The binder covers a patch of a PTS EIIB type-3 domain-containing protein from Clostridium where three stretches of the target chain meet. One is a glycine-rich loop near the N-terminus that runs into a helix. The second is a loop and helical turn presenting a glutamine, a lysine and a tyrosine. The third, near the C-terminus, offers a serine, methionines, a phenylalanine and an arginine. All structures and effects on binding described here are computed, and none has been measured.

Target sequence: MVNILVLCAGGMTSSLFVSKIVSEANKLGYNSTMEILSNKHKEDLDDKAIRFYYGGASLNKVNIKAQEEFYKTVKFVFLAPQVKYAFNDISEALKIYDIPCKVIDSMAFGRMNGKWVIDTLVDCRILAV

Starting binder, a 90-residue minibinder: SIEEFFRRFLRMAERYEEAVGGELTEEEEEDFAYIVEGFLRAFDERFGVPEENPAARREFLEKLKREAEETDSRFLKNAVRVYEAFIKEN

Backbone model:
């Protein structure tokens, strides 16, 4: 299971944007789904399937440590541009687990361009072509 | 609710303004406009497009205009400008 996080200021815009990511991934032949980021996480069923978790940008060292088993499975964290101010703190907390973090391009976010995220994951070799 | 969506938008705008220090460079202005556009697309998805619910866009824009005037916020005035342009194109 490839677990990816997409963090935003609130759930309303992140759920729509993540739905566009899932749609693009599945059009390209990936097996992807989306899930609300919570304290309960689904077990991994398929090593090649992708799960996009969406939620608020409140990640820190304390709540990552509290769910350490889950975060060891996370391959990438994206931040929506409206929470770019949290990048330094969140990326520092993720470094302990070697989890890459990137701010989503503002135009890609505004235009609901989910392909930008998939292309980024391919470019970073998280996903195979 | 529209009121709940509006309050969340205001919190986002306030935190963003604090983070950039109250100034908008040309780059920050463009970034903010795209952020606002994304929120407007999510608004339409949740409350219906204008043909299905024209009152929803009107209510949100009126709330935004009132808040921008009352607070004299450059960020909220910019958001009004972006929303009005978005309506003309969409």
């Amino acid at each position: 299971m490839v677990n990816i996080l997409v963090l935003c200021a609130g759930g309303m815009t992140s759920s729509l944007f993540v739905s566009k990511i899932v749609s693009e991934a599945n059009k390209l032949g990936y097996n992807s789904t989306m899930e609300i980021l919570s304290n309960k996480h689904k077990e991994d069923l398929d090593d090649k399937a992708i799960r996009f978790y969406y939620g608020g940008a409140s990640l820190n060292k304390v709540n990552i440590k509290a769910q350490e088993e889950f975060y060891k499975t996370v391959k990438f964290v994206f931040l929506a541009p409206q929470v770019k101010y949290a990048f330094n703190d969140i990326s520092e907390a993720l470094k302990i687990y070697d989890i890459p973090c990137k701010v989503i391009d503002s135009m890609a976010f505004g235009r609901m361009n989910g392909k930008w995220v998939i292309d980024t994951l391919v470019d970073c070799r998280i996903l195979a072509v | 609710s529209i009121e709940e969506f509006f309050r969340r938008f205001l919190r986002m705008a306030e935190r963003y303004e604090e983070a950039v220090g109250g100034e908008l460079t040309e780059e920050e202005e463009e970034d903010f406009a795209y952020i606002v556009e994304g929120f407007l697309r999510a608004f339409d998805e949740r409350f219906g497009v204008p043909e299905e619910n024209p009152a929803a866009r009107r209510e949100f824009l009126e709330k935004l205009k009132r808040e921008a005037e009352e607070t004299d916020s450059r960020f909220l005035k910019n958001a009004v400008r972006v929303y009005e342009a978005f309506i003309k194109e969409n």

The binder meets this surface with its first two helices. From helix 1, F5 and R8 lie against target M12, the binder's own M12 touches target A9 and Q82, and R15, Y16 and A19 cover the region of target Q82, K84 and Y85. Helix 2 runs from D31, paired with target K84, past I35 and F39 on either side of target Q82, to E45 and R46 beside target L16 and M12. Mutations always refer to the binder. Each step is compared with the parent, the best design so far.

Step 1, F39Y, comes out ahead in the prediction. The helix 2 phenylalanine rests against target T13 and Q82, and the tyrosine keeps both neighbours. Elsewhere, binder E4 gains contact with target M12, and binder E37 loses its close fit against target R111. A ring with a hydroxyl plausibly suits a site lined by threonine and glutamine, although no new hydrogen bond appears in this model. Y39 is carried forward.

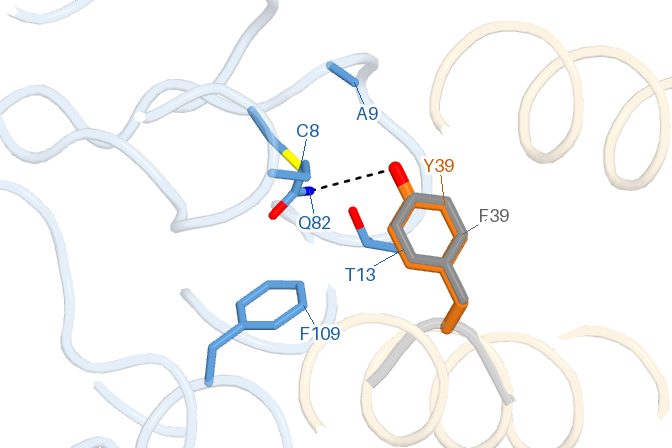
F39Y near target T13, Q82 and F109, with the old side chain in gray, the new one in orange and target residues in blue. Here and below, any dashes link polar atoms that lie close in one sampled model; the text follows the consensus of the predictions, so the two can differ.

Step 2, F5Q+A42G, is a much poorer predicted binder, and the complex can no longer be modelled with confidence. In the parent, F5 on helix 1 lies against target M12, and A42 on helix 2 against target T13. Glutamine makes the first contact polar, while glycine removes the methyl group behind the second and tends to loosen a helix. Either could be responsible.

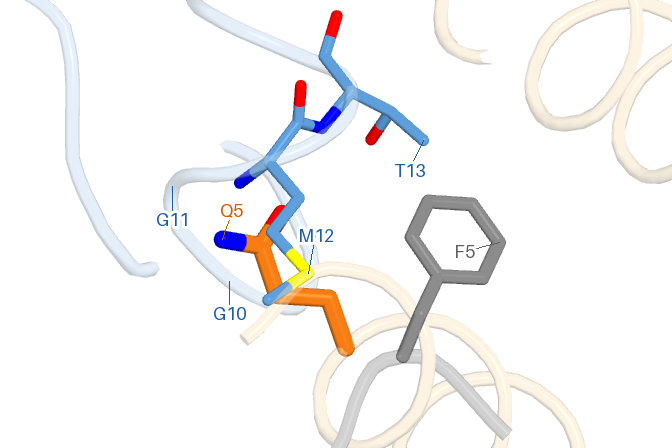
F5Q beside target M12 and T13, with the variant laid onto the parent's pose.

Step 3, Y16W+E28P+I35M, falls far behind in the prediction and has no reliable placement on the target. All three positions serve the same region: in the parent, Y16 touches target Q82 and K84, E28 forms a salt bridge with target K84, and I35 sits against target P81 and Q82. A larger ring, an uncharged proline within helix 2 and a longer, flexible side chain could each disturb this cluster.

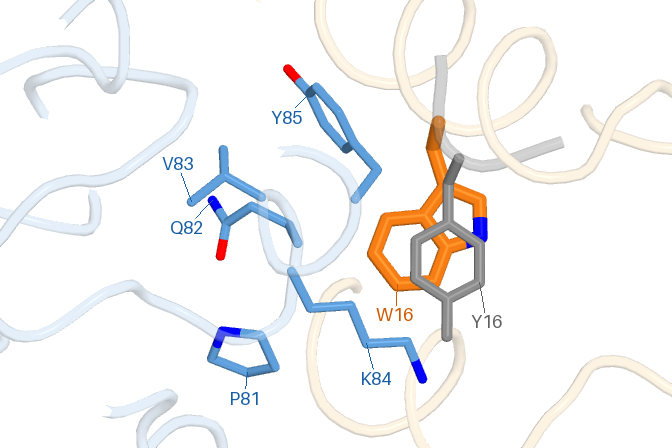
Y16W and the target stretch from P81 to Y85.

Step 4, I35V+R41K+E45V, also gives a far poorer predicted binder, with an uncertain binding mode. Valine shortens the side chain facing target P81 and Q82. Lysine replaces the guanidinium of R41, a residue that hydrogen-bonds to the backbone of target G110 and touches M112. E45V puts a short, branched residue with a low helix preference next to target L16. These mutations look modest, but their separate costs are unknown.

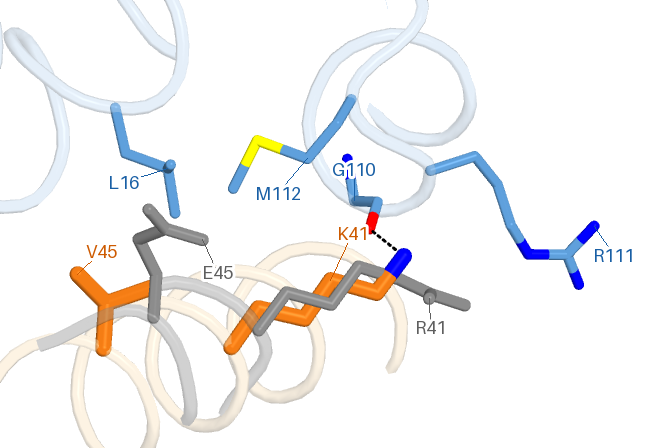
R41K and E45V with target L16, G110, R111 and M112.

In step 5, A19L+D31T+E37L comes out well behind in the prediction, again without a trustworthy complex. The parent's D31 forms a salt bridge with target K84 and a hydrogen bond with S106, and its E37 pairs with target R111. The mutations remove both acids from helix 2 and enlarge the helix 1 residue beside target Y85. Lost charge complementarity is a reasonable explanation, though crowding at position 19 may contribute.

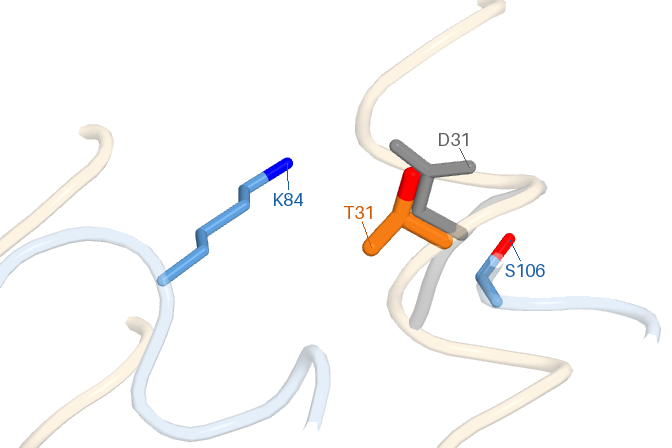
D31T near target K84 and S106, with the variant superimposed on the parent's pose.

Step 6, R8E, comes out level with the parent in the prediction. The helix 1 arginine touches target M12, and the glutamate keeps that contact while also reaching target G10. Meanwhile binder E4 loses target M12, and the salt bridge from binder E28 to target K84 disappears. The gains and losses may cancel, and the parent keeps R8.

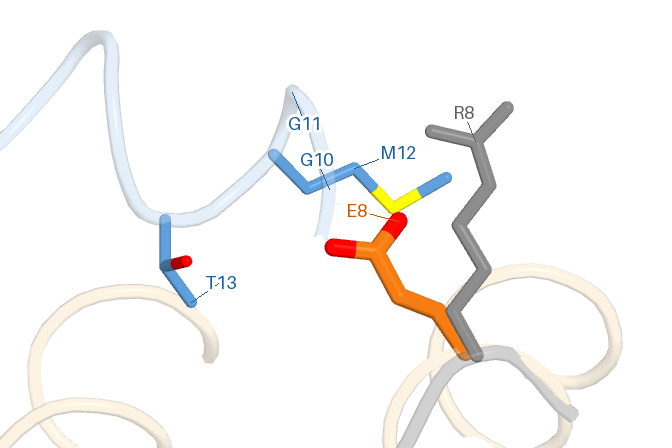
R8E beside target G10, G11, M12 and T13.

Step 7, Y34W+R46L, is a better predicted binder. On helix 2, Y34 covers target S106 and M107, and the larger tryptophan extends that coverage to G110 and R111. L46 keeps the arginine's contact with target M12, now as a fully nonpolar partner for methionine. Binder E45 gains a salt bridge with target K20, binder R8 shifts from target M12 to G11, and binder E4 and E37 lose their contacts with target M12 and G110, respectively. Both mutations make chemical sense, and neither can take the credit alone. They pass together into the new parent.

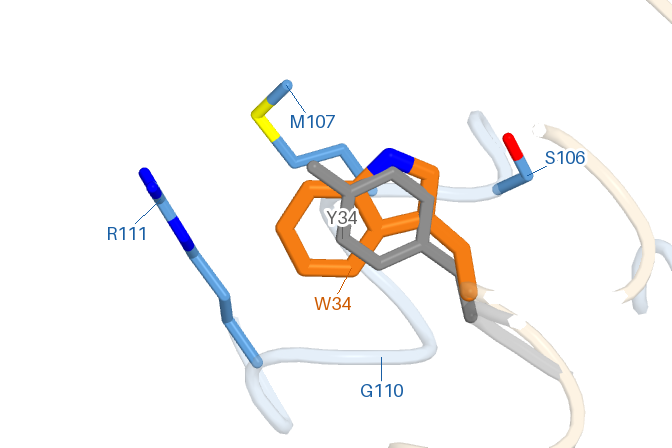
Y34W with target S106, M107, G110 and R111.

Step 8, Y16F+A19V+R41W, drops far behind in the prediction, leaving the binder's position unresolved. In the parent, Y16 hydrogen-bonds to target K84, and R41 to the backbone of target G110. Phenylalanine lacks the hydroxyl, and tryptophan is unlikely to reproduce the reach of arginine. Valine also adds bulk beside target Y85. The loss of polar anchors on both helices may account for the result.

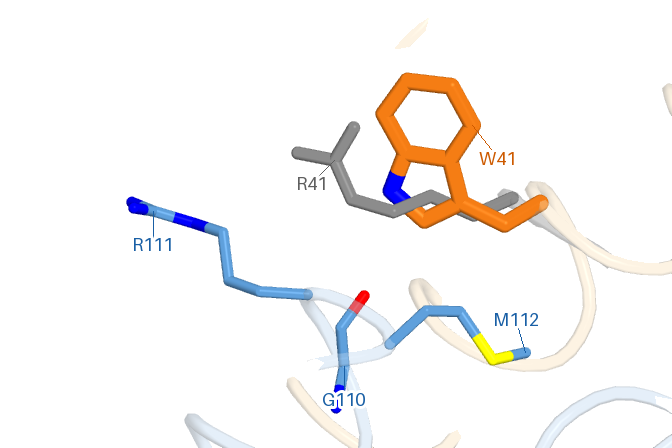
R41W next to target G110, R111 and M112.

Step 9, Y16D+Y39L, is a much poorer predicted binder and yields no dependable model of the complex. It removes the ring that lies along target Q82 and K84, and the ring that in this parent touches target T13 and F109. Aspartate could in principle pair with target K84, but it is short and offers little surface. Together the mutations probably leave the middle of the interface underfilled.

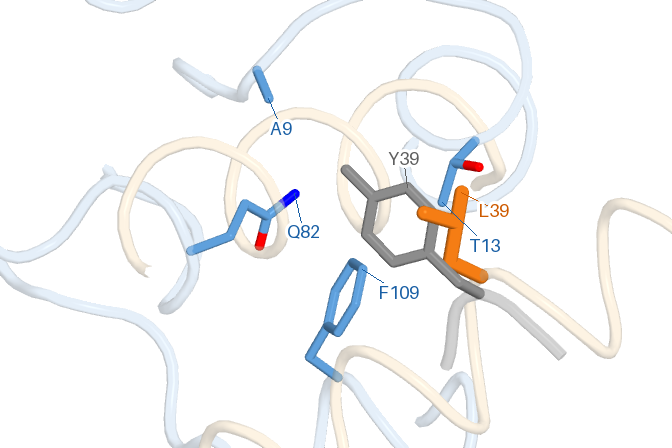
Y39L near target T13, Q82 and F109, with the variant placed on the parent's pose.

Step 10, R8E+A19G+N78L, moves ahead in the prediction. Like the arginine, E8 touches target G11, but it also hydrogen-bonds to the backbone of target M12 and T13 and to the T13 side chain. Backbone NH groups at the start of a helix are natural partners for a carboxylate. G19 only grazes target Y85, and position 78, on helix 4, makes no lasting target contact before or after.

The new bonds are an attractive explanation, but R8E alone made no difference on an earlier parent. The gain may depend on the changed background or come from the other two mutations. All three are carried forward.

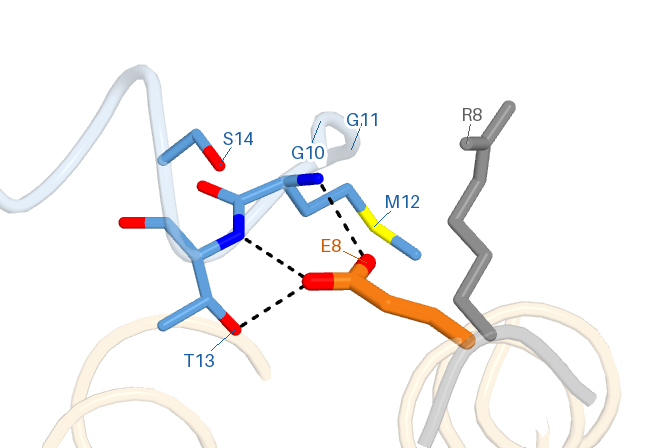
R8E with the target segment from G10 to S14.

Step 11, V49S+E67K, leaves predicted binding about where it was. Position 49 lies in a loop and position 67 on helix 3, and neither has a persistent contact with the target in either design. That probably explains why added polarity and a charge reversal are tolerated. The parent stays.

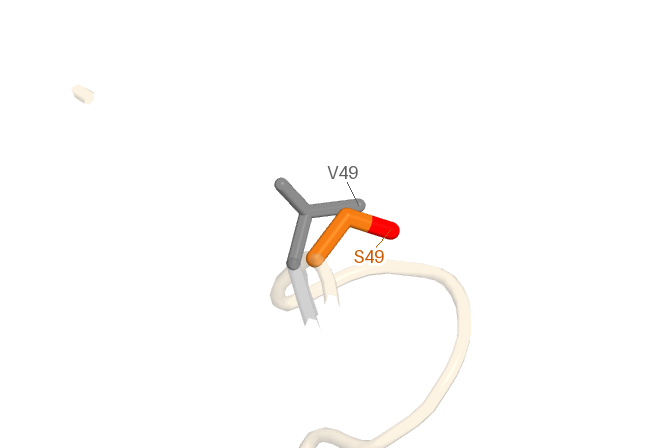
V49S, with no target residue close enough to be drawn.

Step 12, E4R, is neither a better nor a poorer predicted binder. The glutamate near the start of helix 1 just brushes target M12, whereas the arginine lies against it. This added contact at the rim brings no evident benefit, and the mutation is not kept.

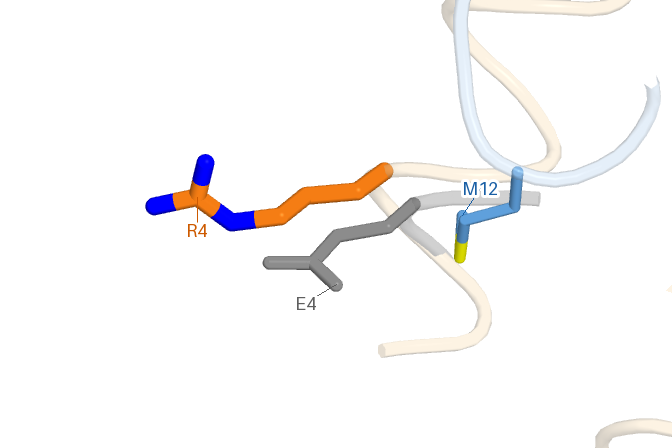
E4R beside target M12.

Step 13, M12F+G38M, comes out behind in the prediction. Binder F12 keeps the methionine's contact with target Q82. On helix 2, G38 is only loosely in touch with target F109, G110 and M112, while M38 presses against all of them and reaches T13 and F17. Binder F5, E28 and I35 gain contacts too, but binder Y39 loses target F109 and binder A42 loses target T13. Filling the space at 38 may displace useful neighbours, though the rigid ring at 12 could also be at fault.

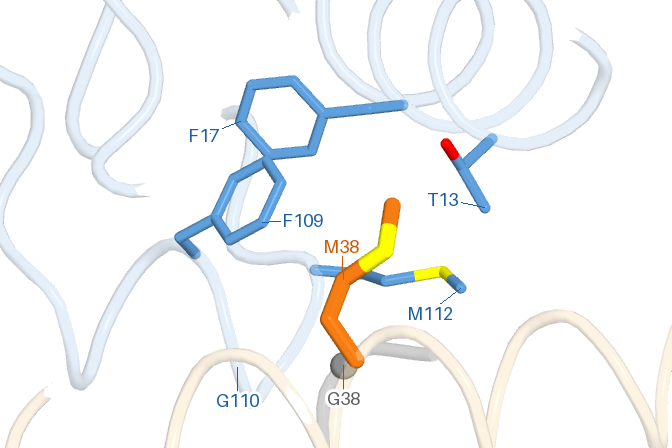
G38M among target T13, F17, F109, G110 and M112.

With G19L+W34F+Y39F, step 14 is a far poorer predicted binder. L19 makes fuller contact with target Y85, but F34 no longer reaches target R111 as the tryptophan does. F39 keeps target T13 and F109 while losing the hydrogen bond that Y39 makes to target Q82 in this parent. That loss agrees with the preference for tyrosine in step 1, although it cannot be assigned the whole drop.

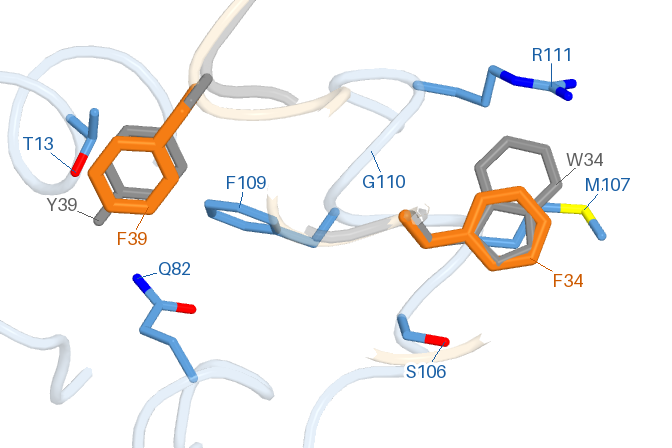
W34F and Y39F with target T13, Q82, S106, M107, F109 and R111.

Step 15, E8D, ties with the parent in the prediction. The shorter acid keeps the hydrogen bond to the backbone of target M12 but gives up the bonds to T13 and the contact with G11. Binder F47 gains contact with target M12. The full set of bonds made by E8 therefore seems dispensable, another reason for caution in reading step 10. E8 remains.

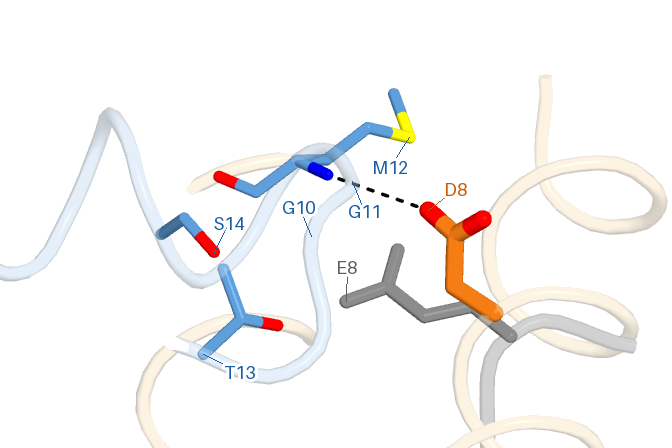
E8D at the target segment from G10 to S14.

Step 16, D31S+I35R+Y39L, lands far behind in the prediction, and the binder adopts a different pose. S31 exchanges the aspartate's links to target K84 and S106 for Y85 and a hydrogen bond to the Q82 backbone. R35 leaves target P81 and Q82, hydrogen-bonds to the backbone of target A57 and L59, touches A86 and I90, and forms a salt bridge with D89. L39 ends up against target S58 and N60. These new contacts apparently do not make up for those that hold helix 2 in its original place.

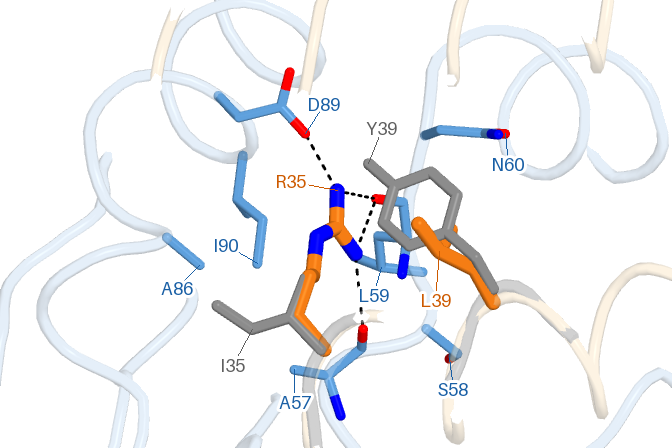
I35R and Y39L near target A57, S58, L59, N60 and D89, with the parent laid onto the new pose.

Step 17, R15N, makes little difference to predicted binding. In this parent, the helix 1 arginine hydrogen-bonds to the backbone of target A57 and touches V83, and the asparagine holds neither contact. The contacts do not explain why that loss costs so little. The parent keeps R15.

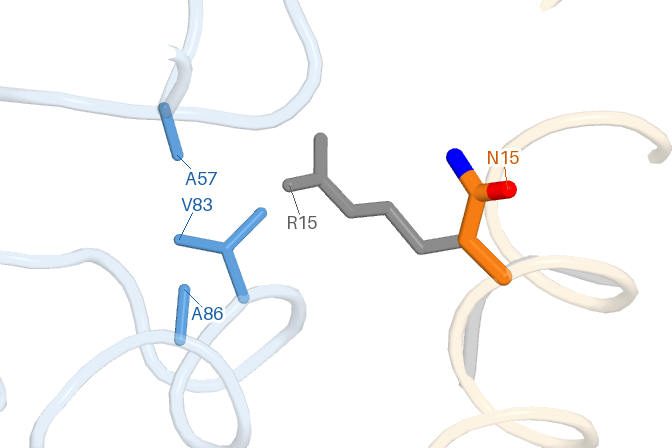
R15N near target A57, V83 and A86.

Step 18, G19S+Y39H+A42F, is a much poorer predicted binder. S19 settles against target Y85, and H39 stays by target T13 and F109 without the tyrosine's hydrogen bond to Q82. A42 touches only target T13, whereas F42 also reaches L16, F17, F109 and M112. Binder E45 loses target L16, binder F5 gains target T13, and binder E8 shifts its contacts along the glycine-rich loop. As in step 13, more contact from a bulky residue accompanies a worse result. Crowding at 42 and the missing bond at 39 are both plausible causes.

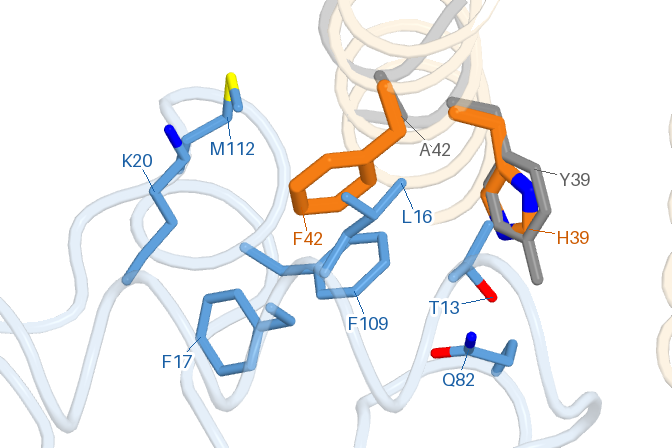
A42F and Y39H with target T13, L16, F17, Q82, F109 and M112.

Step 19, I35Y, comes out far behind in the prediction. The isoleucine sits against target P81 and Q82. The tyrosine keeps P81 but trades Q82 for K84, S106 and F109, and binder Y16 loses target Q82 as well. Here a single mutation carries the whole effect. The long ring seems unable to take the isoleucine's place without disrupting the packing around the glutamine.

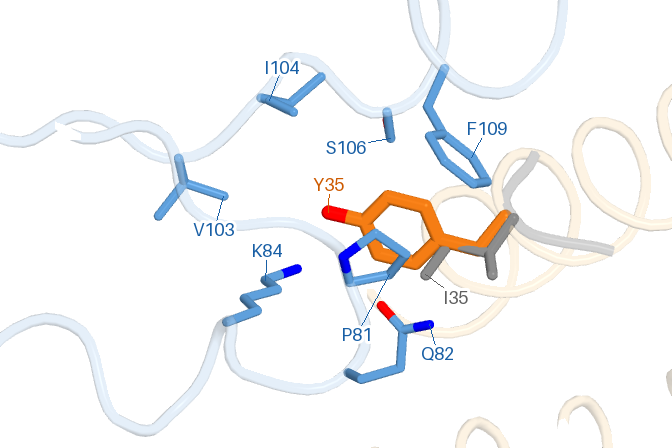
I35Y among target P81, Q82, K84, S106 and F109.

The best design overall is the parent from step 10, carrying R8E+A19G+Y34W+F39Y+R46L+N78L. It is a far better predicted binder than the start, and its interface is modelled with confidence.

Final binder: SIEEFFREFLRMAERYEEGVGGELTEEEEEDFAWIVEGYLRAFDELFGVPEENPAARREFLEKLKREAEETDSRFLKLAVRVYEAFIKEN

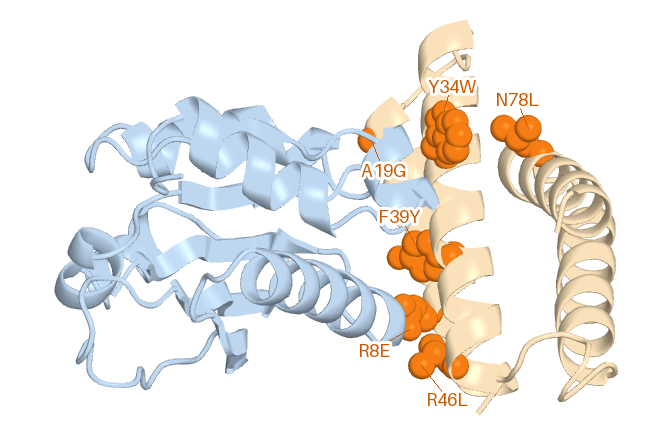
The whole final complex, with the target in pale blue, the binder in pale orange and the side chains that differ from the start as orange spheres.

The predictions favor a binder that fits closely around target P81, Q82 and K84. The clearest evidence is for isoleucine over tyrosine at binder position 35, and for tyrosine over phenylalanine at 39, where the ring meets target T13 and F109 and can hydrogen-bond to Q82. Binder Y16 along target Q82, K84 and Y85, the acid D31 at target K84 and S106, and R41 at the target G110 backbone also look worth keeping, although they were only changed alongside other positions.

Around that centre, the favored design has a broad aromatic at 34 over target S106, M107 and R111, and nonpolar residues at 5 and 46 against target M12. It places an acid at 8 by the start of the target helix, with glutamate and aspartate serving about equally. Small residues at 19, 38 and 42 appear to suit the fit, on the evidence of combined mutations, while positions 4, 15, 49 and 67 tolerate the substitutions tried. The predictions argue against stripping several polar anchors at once, shrinking the central aromatics, or adding bulk to the target-facing side of helix 2 at 35, 38 or 42 simply because it makes more contacts.